Designing a minibinder against a VapB-type antitoxin

How does a small helical protein hold a surface where tryptophan rings and an isoleucine lie between two arginines? Greasy groups gain from burial, while charged and polar groups pay for it unless they find partners. Our target, a VapB-type antitoxin from Sulfolobales, poses this problem to a 78-residue minibinder.

Target sequence: METIKVKLSSGKEISIDENAVAILNKYARTMLTLEELARELNLASWEEAYELINSVPSWILWTPLEIYKRS

Starting binder: MSEEELQELVLDTIESAIHYAERNGASEEEIKALQALFDRVEEKKSGEGALEILDEMLEIVSSEDLKKMINFSKKALQ

Predicted complex (target, then binder):
């Protein structure tokens, strides 16, 4: 199981693990705001969450968690 | 993996594609085709032919993001 890592412009590196995928799936499928997304991912701000979702390969947001866990 | 678990994974993948299509304004034709595929797989009550079902999804979806998700799923299920 390889974990995708995303590096933000600040230099911060975020690992897209199973917990992150679950939360990103939630963001893609619901009315979760960027502020709520930042809180769930423990990011400093909605701006960081915005950068993150634009940096993550978008197909990961839509990949079911159980599929991701098997990769 | 049991046939039931495989069926559930395939259904989840189709459902994810439907959500994407609805949110991103895909054609009614694409959404209906995905819904029909979902119903057919659900009625099947088995995971047999999972890779073939994913190939059918590739023929239906127009989005490159969905195609990448489906191909990733195929790889994960092989």
């Amino acid at each position: 199981m390889e974990t995708i890592k995303v590096k933000l412009s600040s230099g911060k590196e975020i690992s897209i693990d199973e917990n992150a995928v679950a939360i990103l799936n939630k963001y893609a499928r619901t009315m979760l705001t960027l502020e709520e997304l930042a809180r769930e991912l423990n990011l400093a701000s909605w701006e960081e969450a915005y950068e993150l979702i634009n940096s993550v390969p978008s197909w990961i947001l839509w990949t079911p968690l159980e599929i991701y866990k098997r990769s | 993996m049991s046939e039931e678990e495989l069926q559930e994974l395939v259904l989840d993948t189709i459902e994810s594609a439907i959500h994407y299509a609805e949110r991103n304004g895909a054609s009614e034709e694409e959404i209906k085709a995905l819904q029909a595929l979902f119903d057919r797989v659900e009625e099947k009550k088995s995971g047999e032919g999972a890779l073939e079902i994913l190939d059918e999804m590739l023929e239906i979806v127009s989005s490159e993001d969905l195609k990448k998700m489906i191909n990733f799923s195929k790889k994960a299920l092989q």

All structures and binding effects here are computed estimates that experiments would have to confirm.

The binder's helix 1 runs along the target's R70, P64, W62 and R29, while helix 4 covers the target's W59, T63 and I67. Each candidate adds binder mutations to the reference, the best design so far, and is compared with it.

Q: What does H19M/R23K do in helix 1?

A: Predicted binding is stronger, and this becomes the reference. H19 only grazes the target's W62, whereas the flexible, nonpolar M19 lies against both W62 and R29. K23 keeps the arginine's contact with W62 and its hydrogen bond to the target's A28 backbone. The new packing may explain the gain, but neither mutation is tested alone.

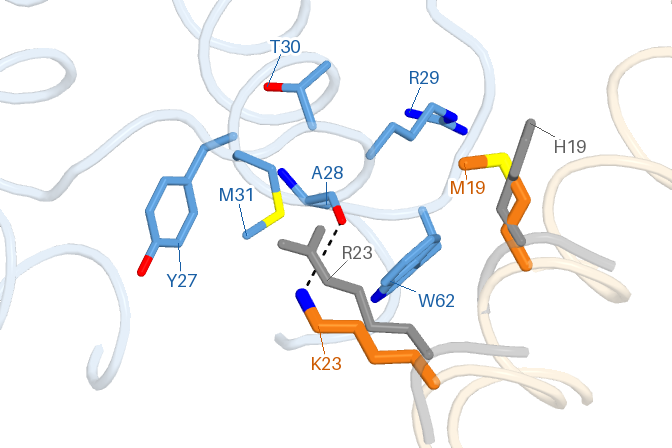
H19M/R23K near target A28, R29 and W62, with old side chains gray, new ones orange and target residues blue. Here and below, any dashes link polar atoms that lie close in one sampled model; the discussion ignores those that don't recur across predictions.

Q: How does D65L/A76E fare in helix 4?

A: It is predicted to bind far more weakly, with no reliable bound structure. Leucine cannot make D65's hydrogen bond to the target's S58, and glutamate puts a charge where A76 fits against the target's R70 and S71. Either could be responsible.

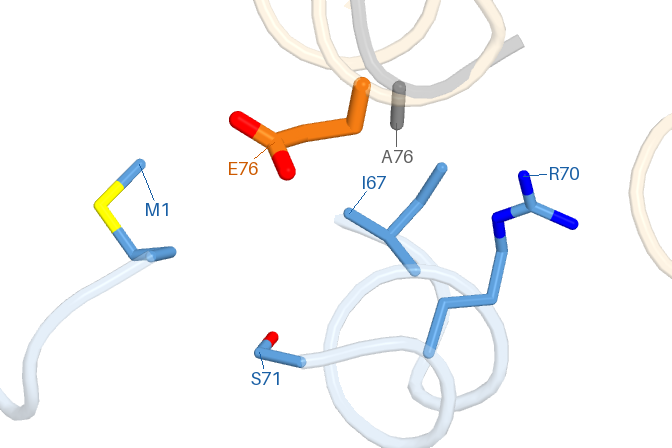
A76E with target I67, R70 and S71.

Q: What about an aromatic ring in helix 1, K23Y?

A: This is predicted to weaken binding. Tyrosine still contacts the target's W62, as the binder's M69 now does too, but the hydrogen bond to the target's A28 backbone disappears. A flexible, positive side chain probably suits that backbone better.

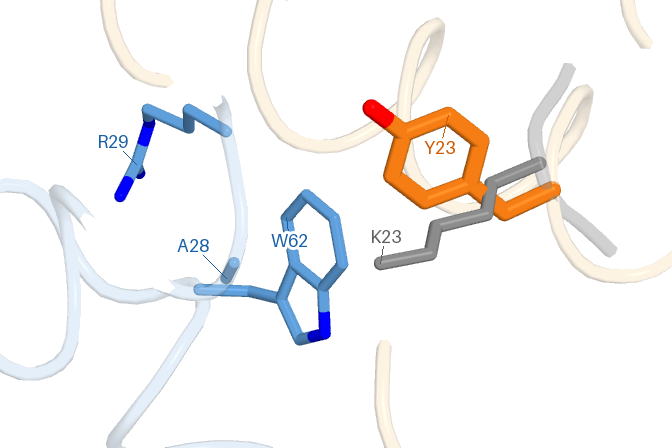
K23Y with target A28, R29 and W62.

Q: What follows from D12S/F72W, one mutation in each contacting helix?

A: Predicted binding is much weaker, and the pose is uncertain. In the reference, D12 rests on the target's P64, and F72 nestles among the target's W59, T63, I67, Y68 and S71. Tryptophan may be too large there, though the shorter S12 could also contribute.

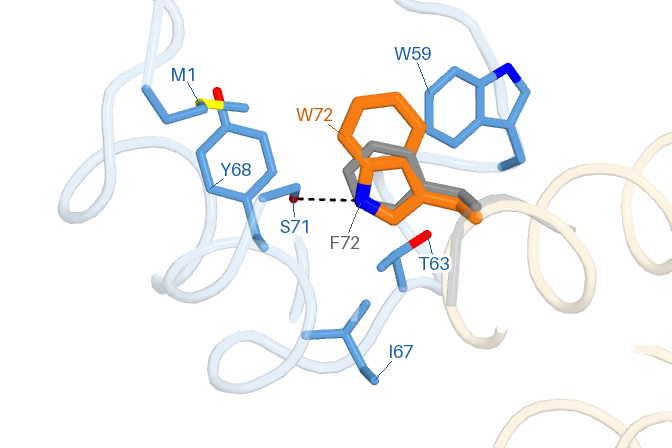
F72W among target W59, T63, I67, Y68 and S71.

Q: What does A76V do in helix 4?

A: It is predicted to strengthen binding greatly, and we carry it forward. Valine keeps alanine's contacts with the target's R70 and S71 and also reaches I67. Its extra methyl groups seem to fill a nonpolar gap.

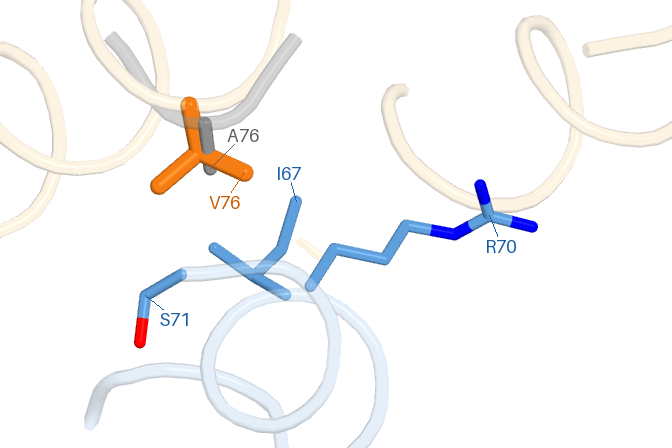
A76V with target I67, R70 and S71.

Q: And E5A/K23Y, both in helix 1?

A: The pair is predicted to bind much more weakly. Alanine gives up E5's salt bridge to the target's R70. Tyrosine stays on the target's W62, but hydrogen-bonds to the backbone of R29 instead of A28. K23Y is unfavorable alone in an earlier background, so we cannot simply blame the salt bridge.

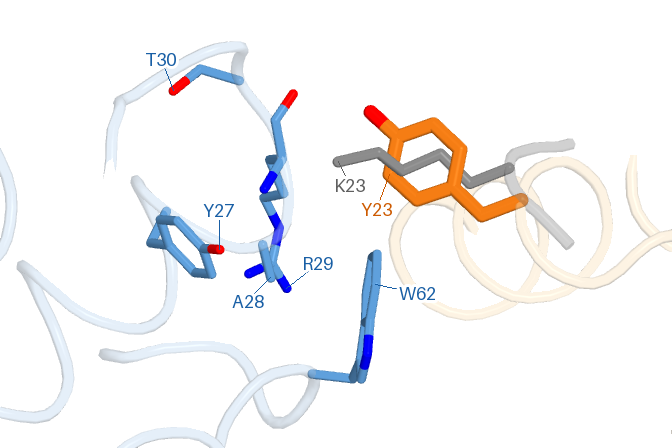
K23Y with target A28, R29, T30 and W62.

Q: What happens with M69R/L77E in helix 4?

A: Predicted binding is far weaker, and no dependable complex emerges. The reference sets M69 against the target's T63 and L77 against its I67. Charges would probably be costly to bury in these places, although their separate effects are unknown.

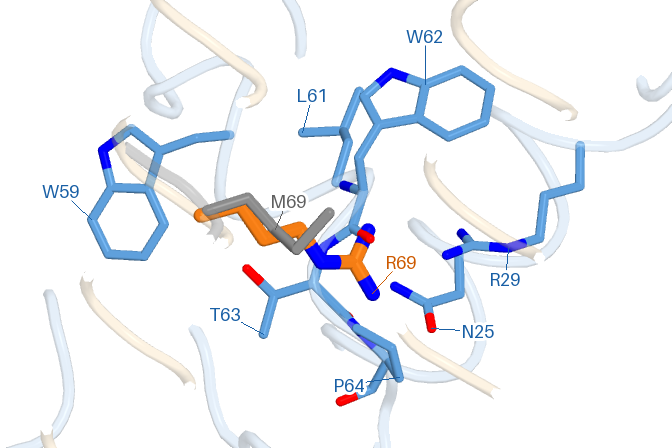
M69R, laid onto the earlier design's pose, near target W59, W62 and T63.

Q: How does S16E behave, midway along helix 1?

A: It is predicted to bind much more weakly. Glutamate forms a salt bridge with the target's R29 and stays on P64, but loses serine's hydrogen bond to the W62 backbone. The binder's E5 also parts from R70, and its M19 from R29. The longer side chain apparently disturbs more than its charge repays.

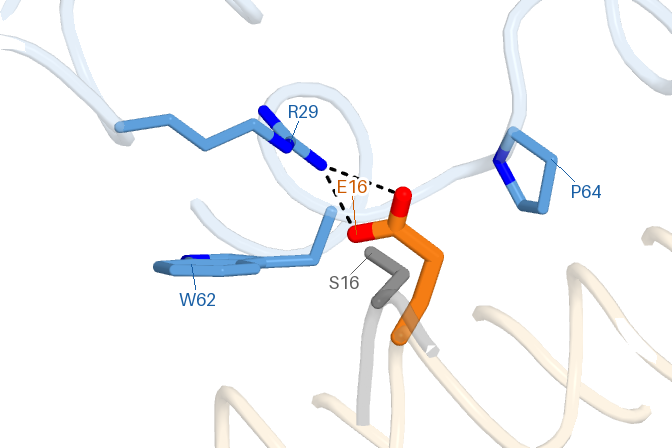
S16E with target R29, W62 and P64.

Q: What does V76K do in helix 4?

A: It is predicted to weaken binding sharply. Lysine keeps contact with the target's I67 and R70 and adds backbone hydrogen bonding with R70, but loses S71. The binder's E5 and L9 also leave R70, and F72 leaves S71. A long, positive side chain may displace that arginine.

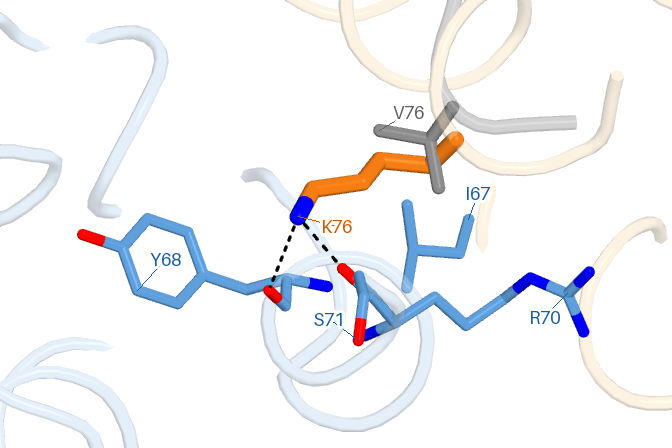
V76K with target I67, R70 and S71.

Q: What about E5S/Y20L in helix 1?

A: Predicted binding is weaker. Serine loses the salt bridge to the target's R70, while leucine takes over tyrosine's contact with W62, which the binder's M69 also gains. The binder's L9 comes off R70, and K23 loses its backbone hydrogen bond. Both ends of the helix seem affected, so we cannot single out a cause.

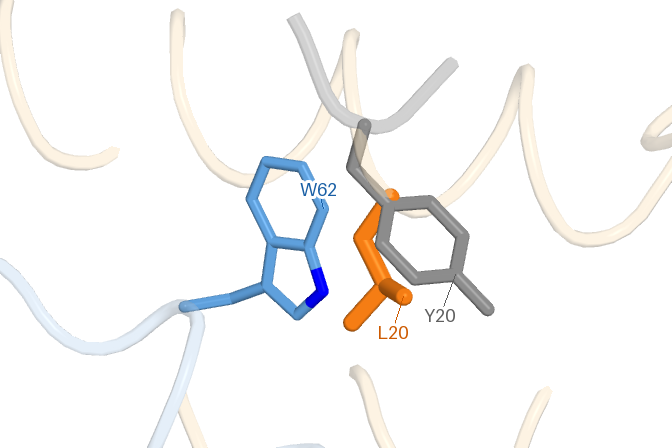
Y20L with target W62.

Q: How does S16A/S73T, spanning both contacting helices, compare?

A: It is predicted to bind far more weakly. Alanine lacks the hydroxyl with which S16 hydrogen-bonds to the target's R29 and W62 backbone, while T73 contacts the target's I67 as serine does. The binder's D12 gains a salt bridge to R29 and M69 meets W62, but L9 leaves R70. The missing hydroxyl is a plausible cause, though threonine's bulk may matter too.

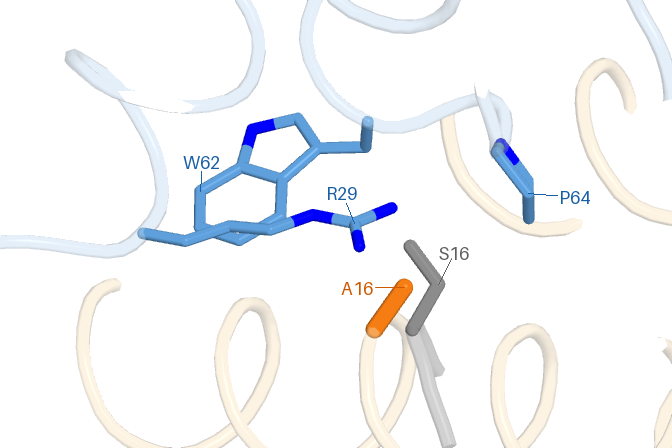
S16A with target R29, W62 and P64.

Q: What if two helix 4 residues swap, as in M69F/F72M?

A: Predicted binding is much weaker, with no trustworthy placement of the binder. The swap removes the ring beside the target's W59, I67 and Y68 and puts one where methionine meets T63. The composition is unchanged, which suggests that shape matters as well as hydrophobicity.

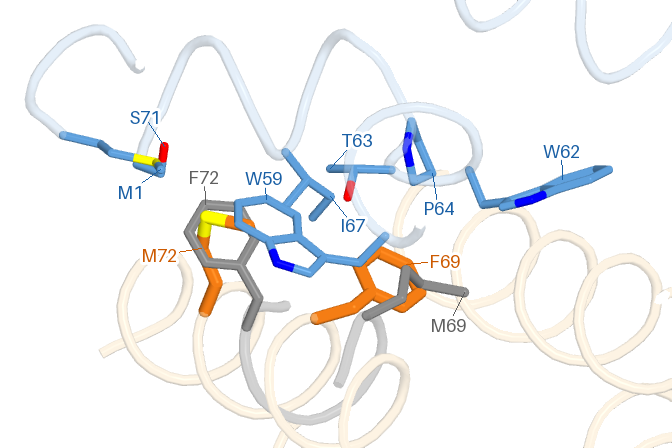
M69F/F72M near target W59, W62, T63 and I67.

Q: What does S73L do in helix 4?

A: It is predicted to weaken binding considerably. Leucine contacts the target's I67, as serine does, but the binder's V76 and L77 lose that residue and L9 loses R70. Although the binder's D65 gains contact with W59, leucine seems to wedge its neighbors away.

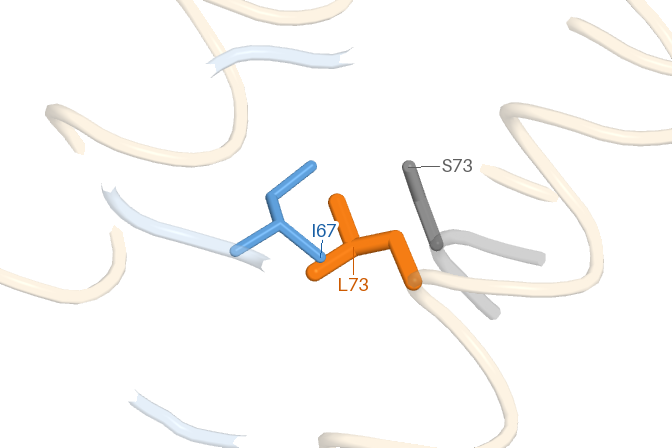
S73L with target I67.

Q: What about a shorter acid in helix 1, E5D?

A: Predicted binding is essentially unchanged, and the reference stays. Aspartate scarcely reaches the target's R70, so the salt bridge goes, as does the contact between the binder's M1 and R70. That bridge appears dispensable, at least while a negative charge remains nearby.

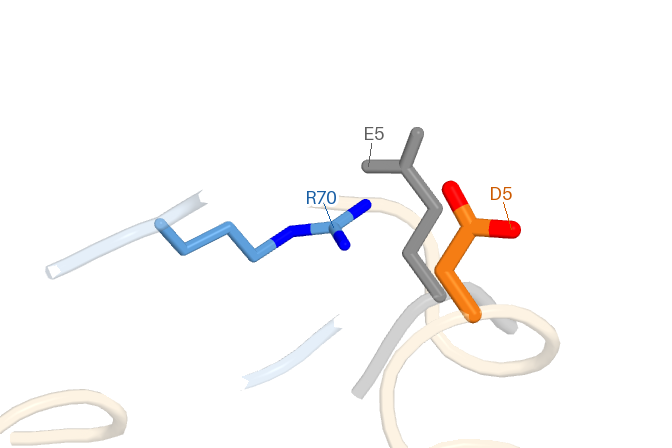
E5D with target R70.

Q: And E5D/M19P, both in helix 1?

A: This candidate is predicted to bind much more weakly. D5 again only brushes the target's R70. P19 meets the target's W62, as does the binder's M69, but methionine's contact with R29 is gone. Since E5D alone is neutral, proline is the likely cause, perhaps because it disrupts helical hydrogen bonding.

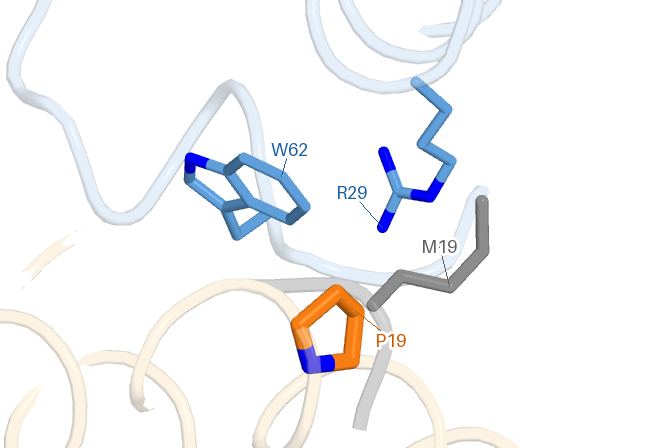
M19P with target R29 and W62.

Q: What does T13V/D65A do, in helices 1 and 4?

A: It is predicted to bind more tightly and becomes the reference. Valine replaces threonine's hydroxyl with a methyl, turning a glancing touch on the target's P64 and I67 into real packing. A65 gives up the hydrogen bond to the target's S58, and the binder's M1 leaves R70. Better nonpolar contact could explain the gain, but so could shedding the aspartate's charge.

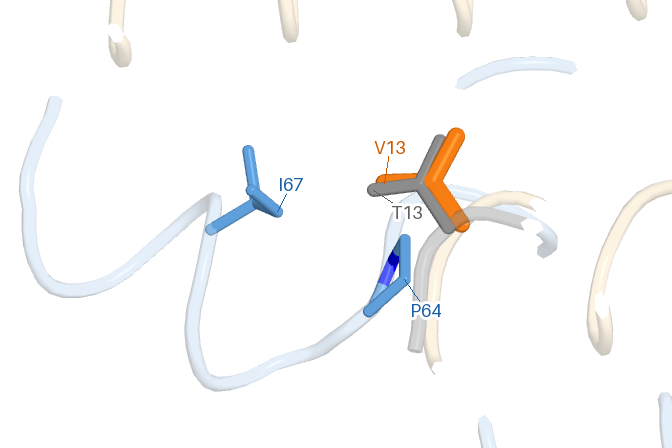
T13V with target P64 and I67.

Q: How does S73Y fare in helix 4?

A: Predicted binding is far weaker, and the model finds no convincing pose. S73 sits directly against the target's I67, where a ring probably has no room, in keeping with the leucine result.

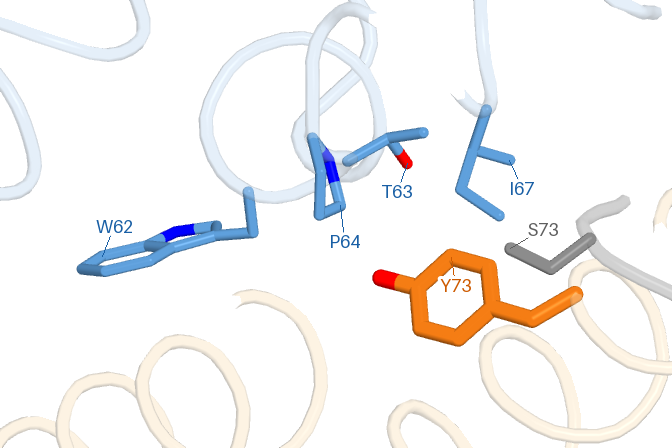
S73Y near target T63, P64 and I67.

Q: What happens with M19F/V76A, in helices 1 and 4?

A: The combination is predicted to weaken binding greatly. Phenylalanine keeps methionine's contacts with the target's R29 and W62, and the binder's M1 returns to R70, but A76 no longer reaches the target's I67. Undoing the favorable A76V probably accounts for much of the loss, leaving phenylalanine's effect unresolved.

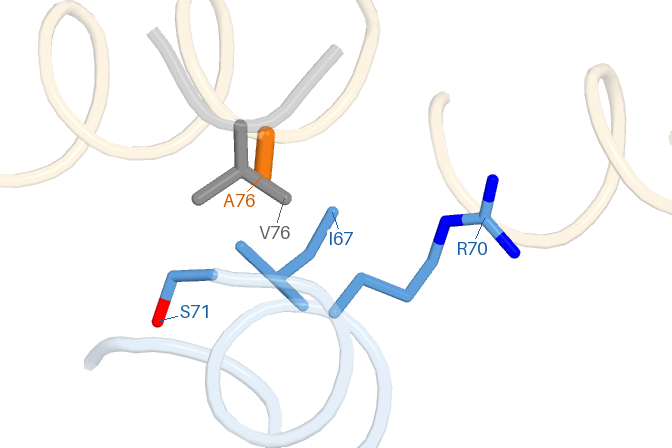
V76A with target I67, R70 and S71.

The best design carries T13V/H19M/R23K/D65A/A76V. It is predicted to bind far more tightly than the start, with a confidently modelled interface.

Final binder: MSEEELQELVLDVIESAIMYAEKNGASEEEIKALQALFDRVEEKKSGEGALEILDEMLEIVSSEALKKMINFSKKVLQ

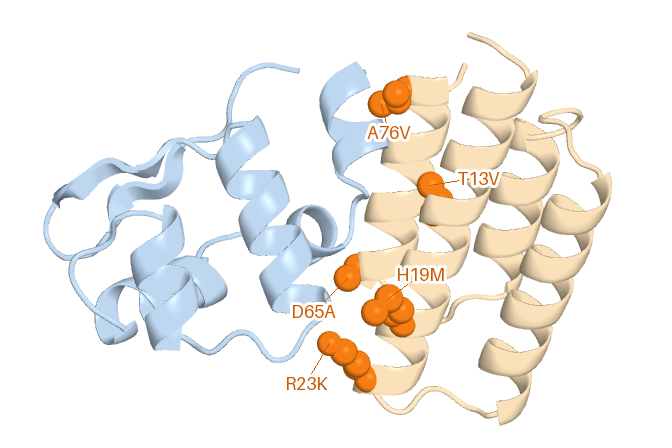
The final complex, with the target pale blue, the binder pale orange and side chains that differ from the start as orange spheres.

What does this target want? The predictions favor closely fitted nonpolar side chains around its I67: the binder's L9, V13, F72, V76 and L77, with M69 on the neighboring T63 and a small serine at 73. Valine at 76 is the clearest gain, while support for several others comes only from paired mutations or modelled contacts.

Around the target's R29 and W62, they favor M19 and Y20 for packing, and S16 and K23 for hydrogen bonds to the target's backbone. Binder position 5 accepts either acid, and 65 can do without one.

They disfavor bulk at binder position 73, lysine at 76, glutamate at 16, tyrosine at 23 and proline at 19, and, less certainly, charges at 69 and 77 or replacing F72. A new salt bridge or a larger hydrophobe is predicted to be a poor trade when it displaces neighboring contacts.